The target is a bacterial DUF2249 domain-containing protein, possibly a single domain of it.

Target sequence: MKTKTETPDLLLDVRPVPPRARLETIMGAYRRLAPGEVLELVVDHEPSCMYYTLLAEQGAEAFRFTYLERGPEVWRVQVEKRKAGP

Starting minibinder sequence: SEEEFVRFRERMVRKLARLLSRERLRALVKMLAKVDLDDPDEREEYAIMLERIYRRAKREHERRRRGRGGQ

Here is the predicted structure of the unmutated complex.
């Protein structure tokens, strides 16, 4: 049976990015999304920092996380920017 | 260092308790309890996140005290 998998509008692998630069890099990519678009993030640990940053800045209704791969060494998460006003 | 991060985390949670809703603070505290303190890269990542959250929460709090631009 087919699994519903969206092709992301932007793919970002931050594993080669130094840890202190990761959040800015991730949030910069997220900002480039139009509403309804999807960023696929590849990281080497659960992306809790992105989740809580989005929650604090945008609120829970503004985005959706869908985990495609849950570690332990590789995490793949699709982050949808939902239709929300500024 | 590990000890510096623990003190920093404690300070930030205290400051955020006055700025965030109870629900958001509780979620943040739960997440912070899971941080691997033995990993310096993870500590640095969470320190950066906490500073960003605090800066924005403080800005939003000050906006509410002075009134708003509507909406």
């Amino acid at each position: 049976m087919k699994t519903k998998t969206e092709t992301p509008d932007l793919l970002l692998d931050v594993r080669p990015v130094p840890p202190r630069a990761r959040l800015e890099t991730i949030m910069g990519a997220y900002r480039r999304l139009a509403p309804g678009e999807v960023l696929e993030l590849v990281v080497d640990h659960e992306p809790s920092c992105m989740y809580y940053t989005l929650l604090a800045e945008q609120g829970a209704e503004a985005f959706r996380f869908t985990y495609l791969e849950r570690g332990p060494e590789v995490w793949r998460v699709q982050v949808e920017k939902r239709k929300a006003g500024p | 260092s590990e000890e510096e991060f623990v003190r920093f985390r404690e300070r930030m949670v205290r400051k955020l308790a006055r700025l965030l809703s109870r629900e958001r603070l509780r979620a943040l505290v739960k997440m912070l309890a899971k941080v691997d303190l033995d990993d310096p890269d993870e500590r640095e990542e969470y320190a950066i996140m906490l500073e960003r959250i605090y800066r924005r929460a403080k800005r939003e709090h000050e906006r509410r005290r002075r009134g708003r631009g509507g909406q």

All structures and binding outcomes described here are computed predictions, not measurements.

## Step 1: A27W and D41L

With A27W and D41L, the binder ranks worse than the starting design, which remains the current lead. Binder A27, on helix 2, only grazes target Y52, while binder D41, on helix 3, rests against target P19. The variant cannot be placed reliably on the target, so its contacts are unknown. Either the bulk of tryptophan or the loss of the aspartate could be responsible.

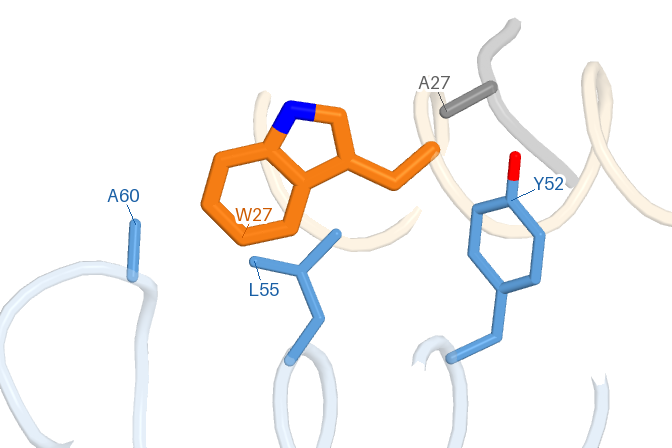
A27W beside target Y52 and L55, with the old side chain in gray, the new one in orange and target residues in blue. Only one of the repeated predictions is pictured each time, with dashes for its possible hydrogen bonds; the description keeps to bonds found in a majority of the models.

## Step 2: Y46V

Y46V is predicted to bind far better and becomes the current lead. Both side chains at this helix 3 position pack against target C49, so the contact changes lie elsewhere. Binder L28 now meets target Y52, binder M31 reaches target S48, and binder R24 trades its hydrogen bond to the target A56 backbone for a backbone hydrogen bond with target Y52.

The gain comes even though binder I48 leaves target R20 and binder R56 loses its salt bridge to target E57. A plausible reading is that tyrosine is too large here, and that compact valine lets neighbouring helix 2 settle against the target.

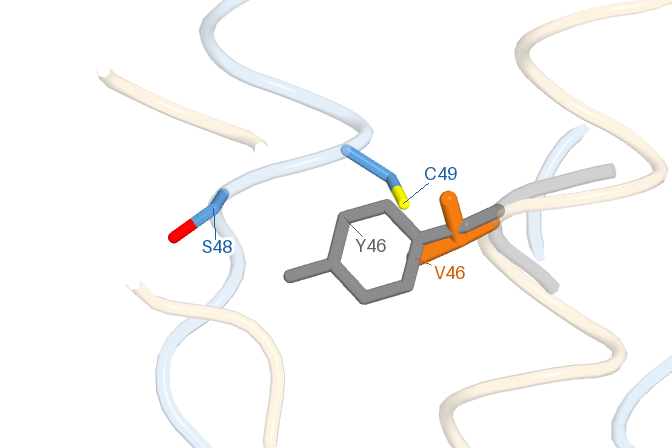
Y46V with target S48 and C49.

## Step 3: E42L, A57L and E60R

Together, E42L, A57L and E60R rank better, and all are carried forward. Binder E60 has no steady partner, whereas R60 hydrogen-bonds to the backbone of target E57. Binder L57 just reaches target A56, where alanine made no lasting contact, and binder L42 touches target H45 more lightly than the glutamate did.

Elsewhere, binder R24 and I53 regain their contacts with target A56, and binder I48 returns to target R20. Arginine's reach and hydrogen-bond donors offer a likely explanation, but the credit cannot be divided among mutations made together.

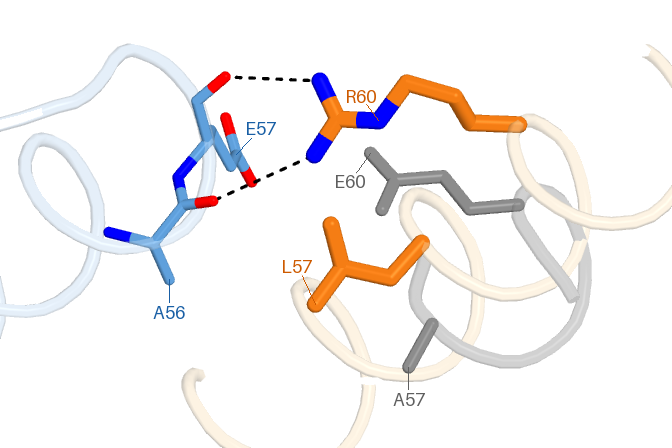
E60R and A57L with target A56 and E57.

## Step 4: R24K and L42E

R24K with L42E ranks about the same, so the current lead stays. Binder K24 keeps the backbone hydrogen bond with target Y52 and lies against target L55 and A56, but lacks arginine's hydrogen bond to the A56 backbone. Restoring binder E42 removes a faint contact with target H45. Neither lost interaction appears essential.

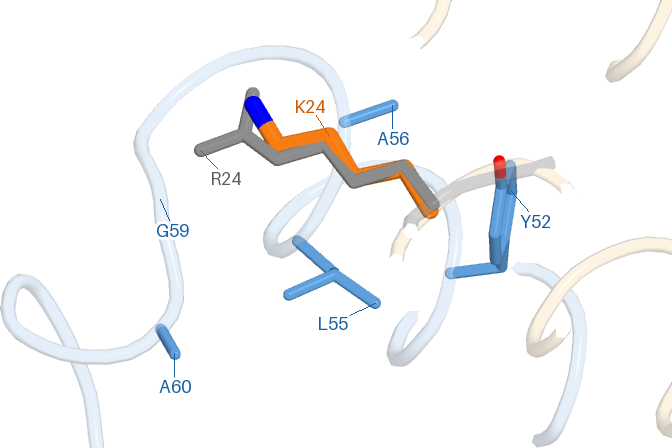
R24K near target Y52, L55 and A56.

## Step 5: E51R

Predicted binding is essentially unchanged by E51R, which is not kept. Neither side chain at this helix 3 position holds a contact with the target, which probably explains why a charge reversal is tolerated. Binder I48 picks up target L23 without evident benefit.

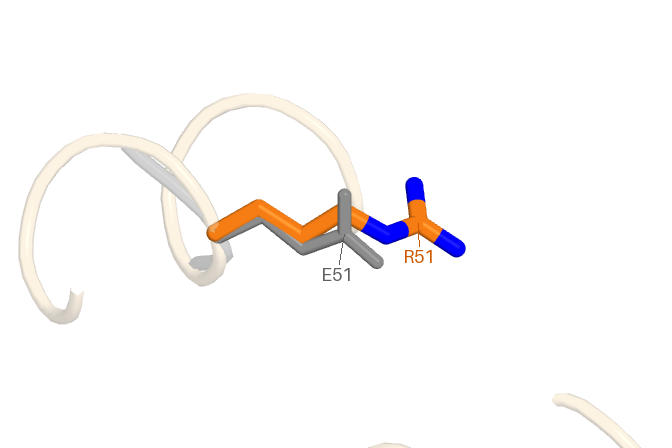
E51R, with no target residue near enough to be drawn.

## Step 6: R24I

R24I ranks level with the current lead and is set aside. Isoleucine leans on target L55, and the hydrogen bonds with target Y52 and A56 disappear. Binder L20 gains target A56, while binder A27, M49 and I53 lose touch with target Y52. Since arginine, lysine and isoleucine all serve at binder position 24, a positive charge seems optional there.

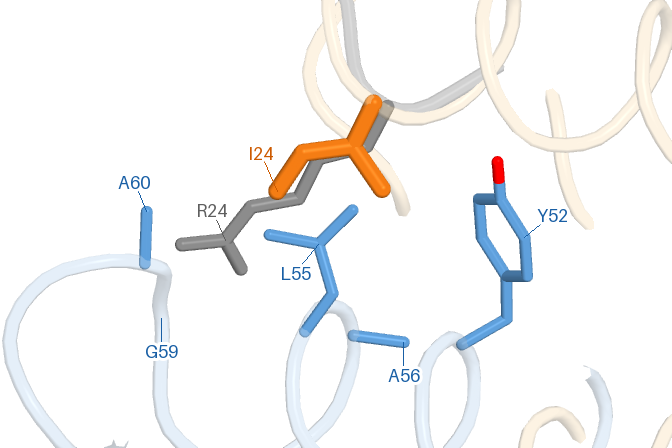
R24I near target Y52, L55 and A56.

## Step 7: A27M and I53R

The pair A27M and I53R is predicted to bind far worse and is dropped. In the current lead, binder A27 sits against target Y52, and binder I53 covers Y52, T53 and A56 on a target helix. No dependable arrangement emerges for the variant. Burying arginine's charge in this largely nonpolar patch is probably costly, though methionine may also crowd the tyrosine.

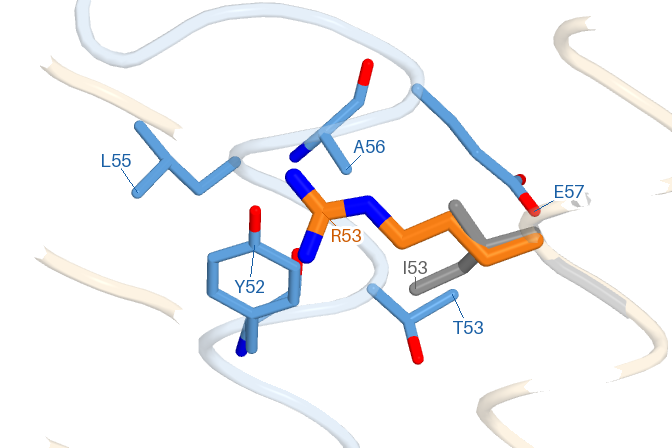
I53R laid onto the earlier design's pose, with target Y52, T53 and A56.

## Step 8: L28D, R52S and I53K

Combining L28D, R52S and I53K ranks far worse, and the current lead stands. Binder R52 normally stretches across target L23, M27 and T53 and forms salt bridges with target E24 and E57. Serine has neither the length nor the charge for this. The other mutations put charges in place of binder L28 and I53, both of which touch target Y52. The variant's placement is uncertain, and any of these changes could account for the loss.

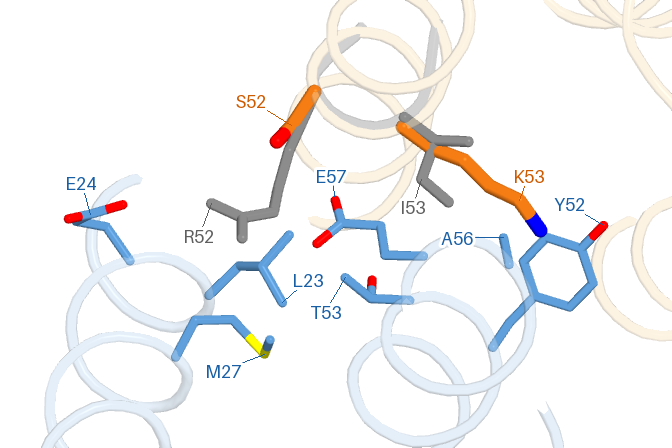
R52S and I53K laid onto the earlier design's pose, with target L23, E24, M27, Y52 and E57.

## Step 9: E44Q and R56I

E44Q plus R56I ranks worse and is not carried forward. Binder Q44 still lies against target R20, and binder I56 against target E57, but the salt bridge made by binder R56 is gone. Binder R24 also loses its hydrogen bonds, and binder R52 comes close to the like charge of target R31. Each mutation neutralizes a residue facing an opposite charge, so poorer charge matching is a reasonable inference.

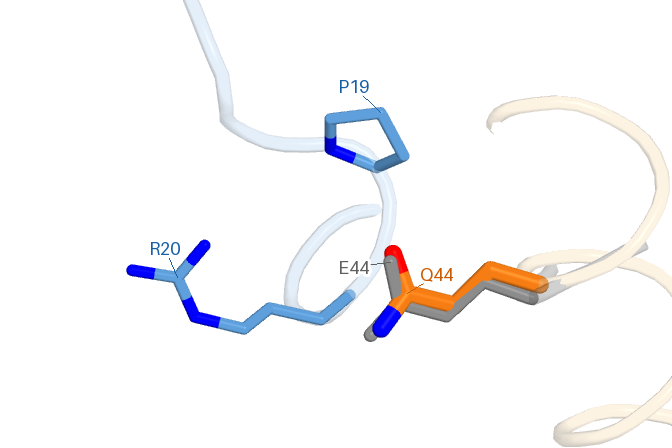
E44Q with target P19 and R20.

## Step 10: M49L

On its own, M49L is predicted to bind far worse, so methionine stays. Binder M49, in helix 3, nestles among target L23, C49 and Y52, whereas the leucine variant finds no well-defined position on the target. Both residues are hydrophobic and similar in size, which points to shape. Methionine's flexible, unbranched chain may fit where a branched one cannot.

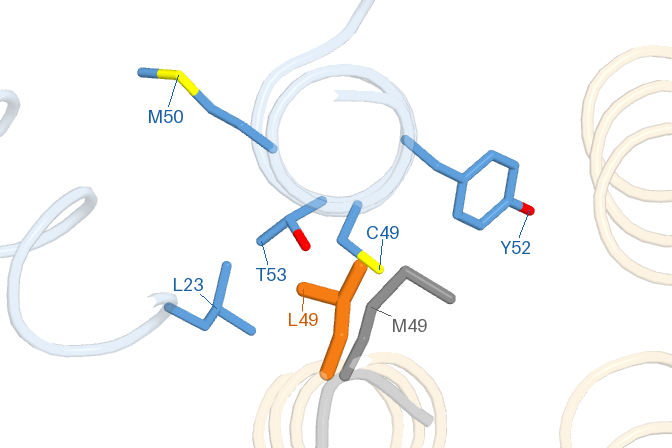
M49L laid onto the earlier design's pose, with target L23, C49 and Y52.

## Step 11: L42R and E45W

The variant carrying L42R and E45W ranks worse and is discarded. Binder position 42 only brushes target H45 either way. Binder E45 makes a salt bridge with target R22 and a hydrogen bond to target H45. Tryptophan instead packs against those residues and target P19, and hydrogen-bonds to the P19 backbone. The added packing may not repay the lost charge pairing, although an effect of binder R42 cannot be excluded.

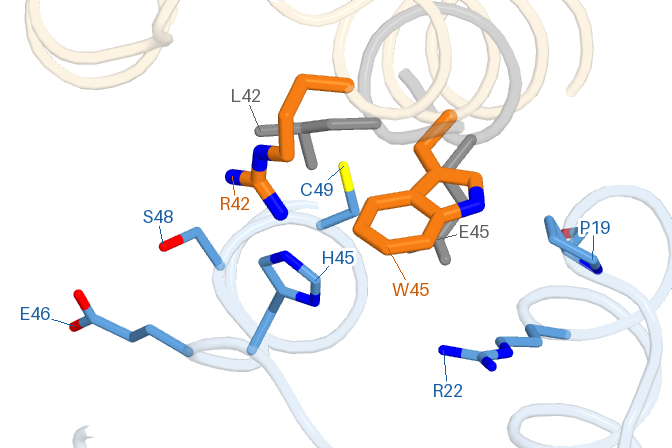
E45W and L42R with target P19, R22 and H45.

## Step 12: E45L and I53L

E45L and I53L together rank far worse, leaving the current lead in place. The complex is too uncertain to show new contacts. Leucine cannot reproduce the polar bonds of binder E45 with target R22 and H45. At binder position 53 it moves the side-chain branch, which might spoil the fit against target Y52, T53 and A56. This step does not separate those effects.

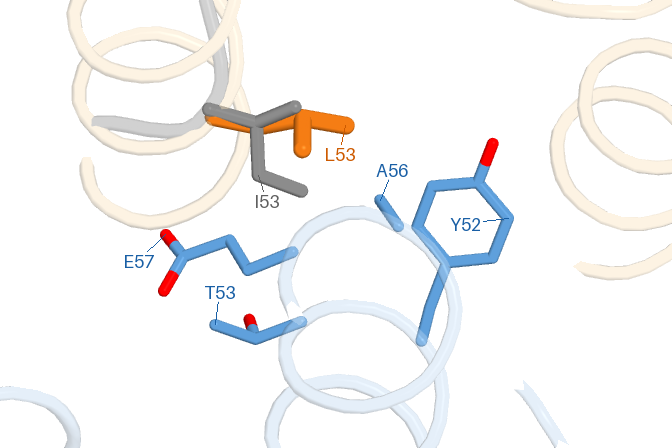
I53L laid onto the earlier design's pose, with target Y52, T53 and A56.

## Step 13: D41T, M49I and R52V

Predicted binding is far worse with D41T, M49I and R52V, and none is kept. The binder shifts on the target, and its T41 no longer reaches target P19. Binder I49 touches target S48, C49 and Y52 but misses L23. Binder V52 meets target C49, giving up arginine's packing and its salt bridges to target E24 and E57. These short, branched side chains seem unable to hold helix 3 in place, and new contacts from binder L20 and R24 do not compensate.

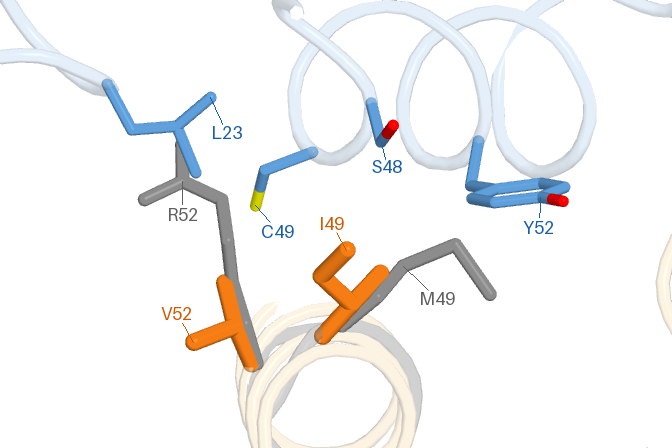
M49I and R52V with target L23, S48, C49 and Y52, the old binder laid onto the new pose.

## Step 14: L28I

L28I makes little difference to the ranking and is not adopted. Either isomer rests on target Y52 from helix 2. Binder R24, A27 and I53 lose contacts with that tyrosine, while binder L20 gains target A56. This position apparently accepts a change in hydrophobic shape more readily than binder position 49.

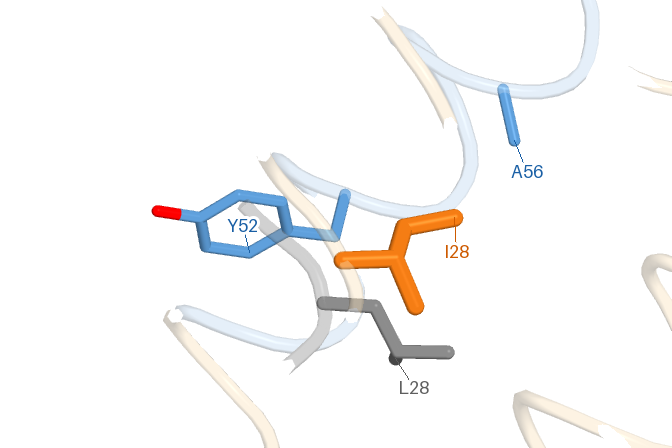
L28I with target Y52 and A56.

## Step 15: M49F, R55L and R60E

The set M49F, R55L and R60E ranks far worse and is left behind. Binder F49 retains target C49 and Y52 but, like isoleucine, misses target L23. Binder E60 loses the hydrogen bond to the target E57 backbone, and binder position 55 has no steady partner before or after. The result fits a need for methionine's shape, but the charge reversal near acidic target E57 may matter too.

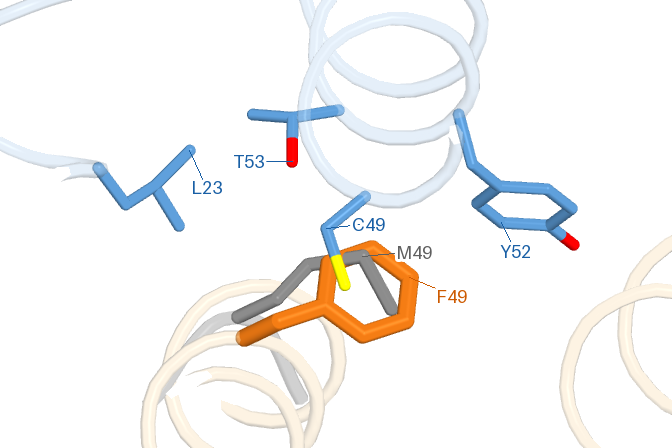
M49F with target L23, C49, Y52 and T53.

## Step 16: M31F and E44D

M31F with E44D is predicted to bind better, and this variant becomes the current lead. On helix 2, binder F31 keeps methionine's contacts with target S48 and Y52 and adds target C49. Binder D44 forms a salt bridge with target R20, where the longer glutamate only packed.

Binder L20 and R24 now pack against target A56, while binder R24, A27 and L28 give up contacts with target Y52. A broad aromatic face and a better-placed carboxylate could both help, but neither is tested alone.

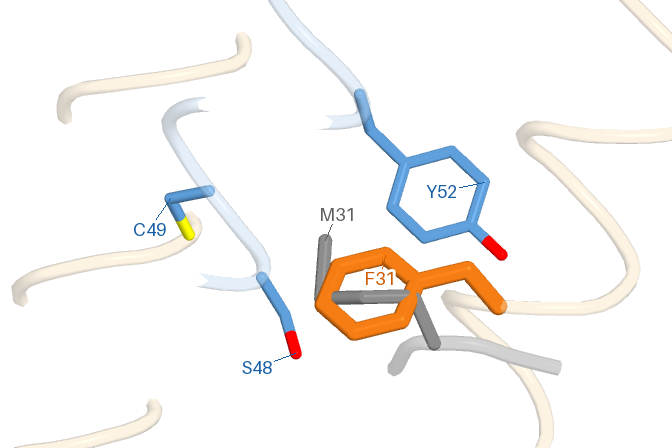
M31F with target S48, C49 and Y52.

## Step 17: D44P and R52K

Introducing D44P and R52K makes the binder rank far worse, so both are rejected. The variant has no trustworthy placement. Proline removes the charge that pairs with target R20 and may distort helix 3. Lysine stays positive but lacks the broad guanidinium group with which binder R52 bridges target E24 and E57. Either change might be enough to explain the drop.

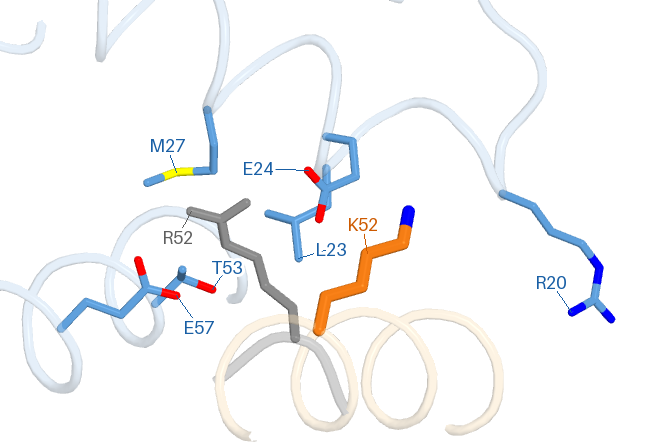
R52K laid onto the earlier design's pose, with target L23, E24, M27 and E57.

## Step 18: F31Y

F31Y is predicted to bind about as well as the current lead, which keeps its phenylalanine. Binder Y31 still contacts target S48 and Y52, though no longer C49. Either aromatic ring appears adequate, suggesting that this position's contact with the cysteine is dispensable.

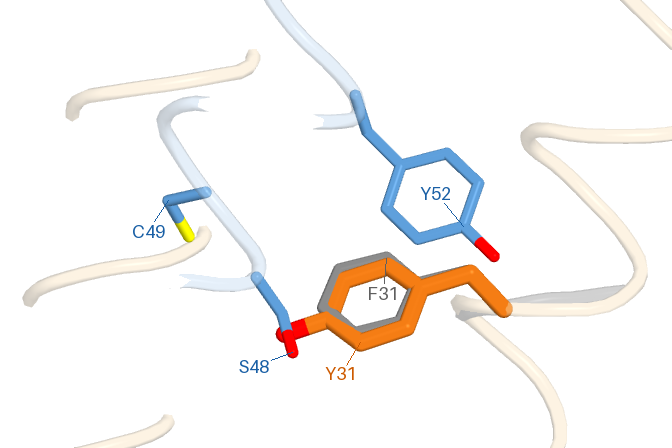
F31Y with target S48, C49 and Y52.

## The final design

The best design is the one from step 16. It carries E42L, Y46V, A57L, E60R, M31F and E44D, ranks far better than the start, and has a confidently predicted interface.

Final sequence: SEEEFVRFRERMVRKLARLLSRERLRALVKFLAKVDLDDPDLRDEVAIMLERIYRRLKRRHERRRRGRGGQ

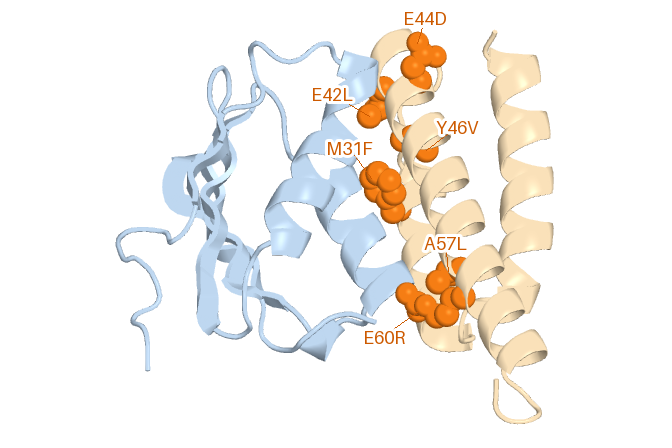
The whole final complex, with the target in pale blue, the binder in pale orange and side chains that differ from the start as orange spheres.

## What this target wants from a binder

The predictions favor a closely fitted hydrophobic centre on binder helix 3. The clearest preferences, each isolated by a single mutation, are methionine at binder position 49, against target L23 and C49, and compact valine over tyrosine at binder position 46. Binder I53 covers target T53 and A56, and binder I48 meets target R20 and L23. From helix 2, an aromatic residue at position 31 suits target S48 and Y52.

Around that centre, the predictions favor matched polar groups, although the evidence comes from combined mutations. Binder D44 pairs with target R20, and binder E45 hydrogen-bonds to target H45. Binder R52 both packs on target L23 and M27 and bridges target E24 and E57. Binder R55 also pairs with target E24, while binder R56 and R60 contact target E57.

Binder positions 24, 28, 42 and 51 tolerate some variation. The changes to avoid are those found in the poorly ranked variants: replacing binder M49, R52 or I53, even with a close chemical relative, putting charges against the patch around target Y52, and removing the binder charges that face target R20, R22, E24 and E57.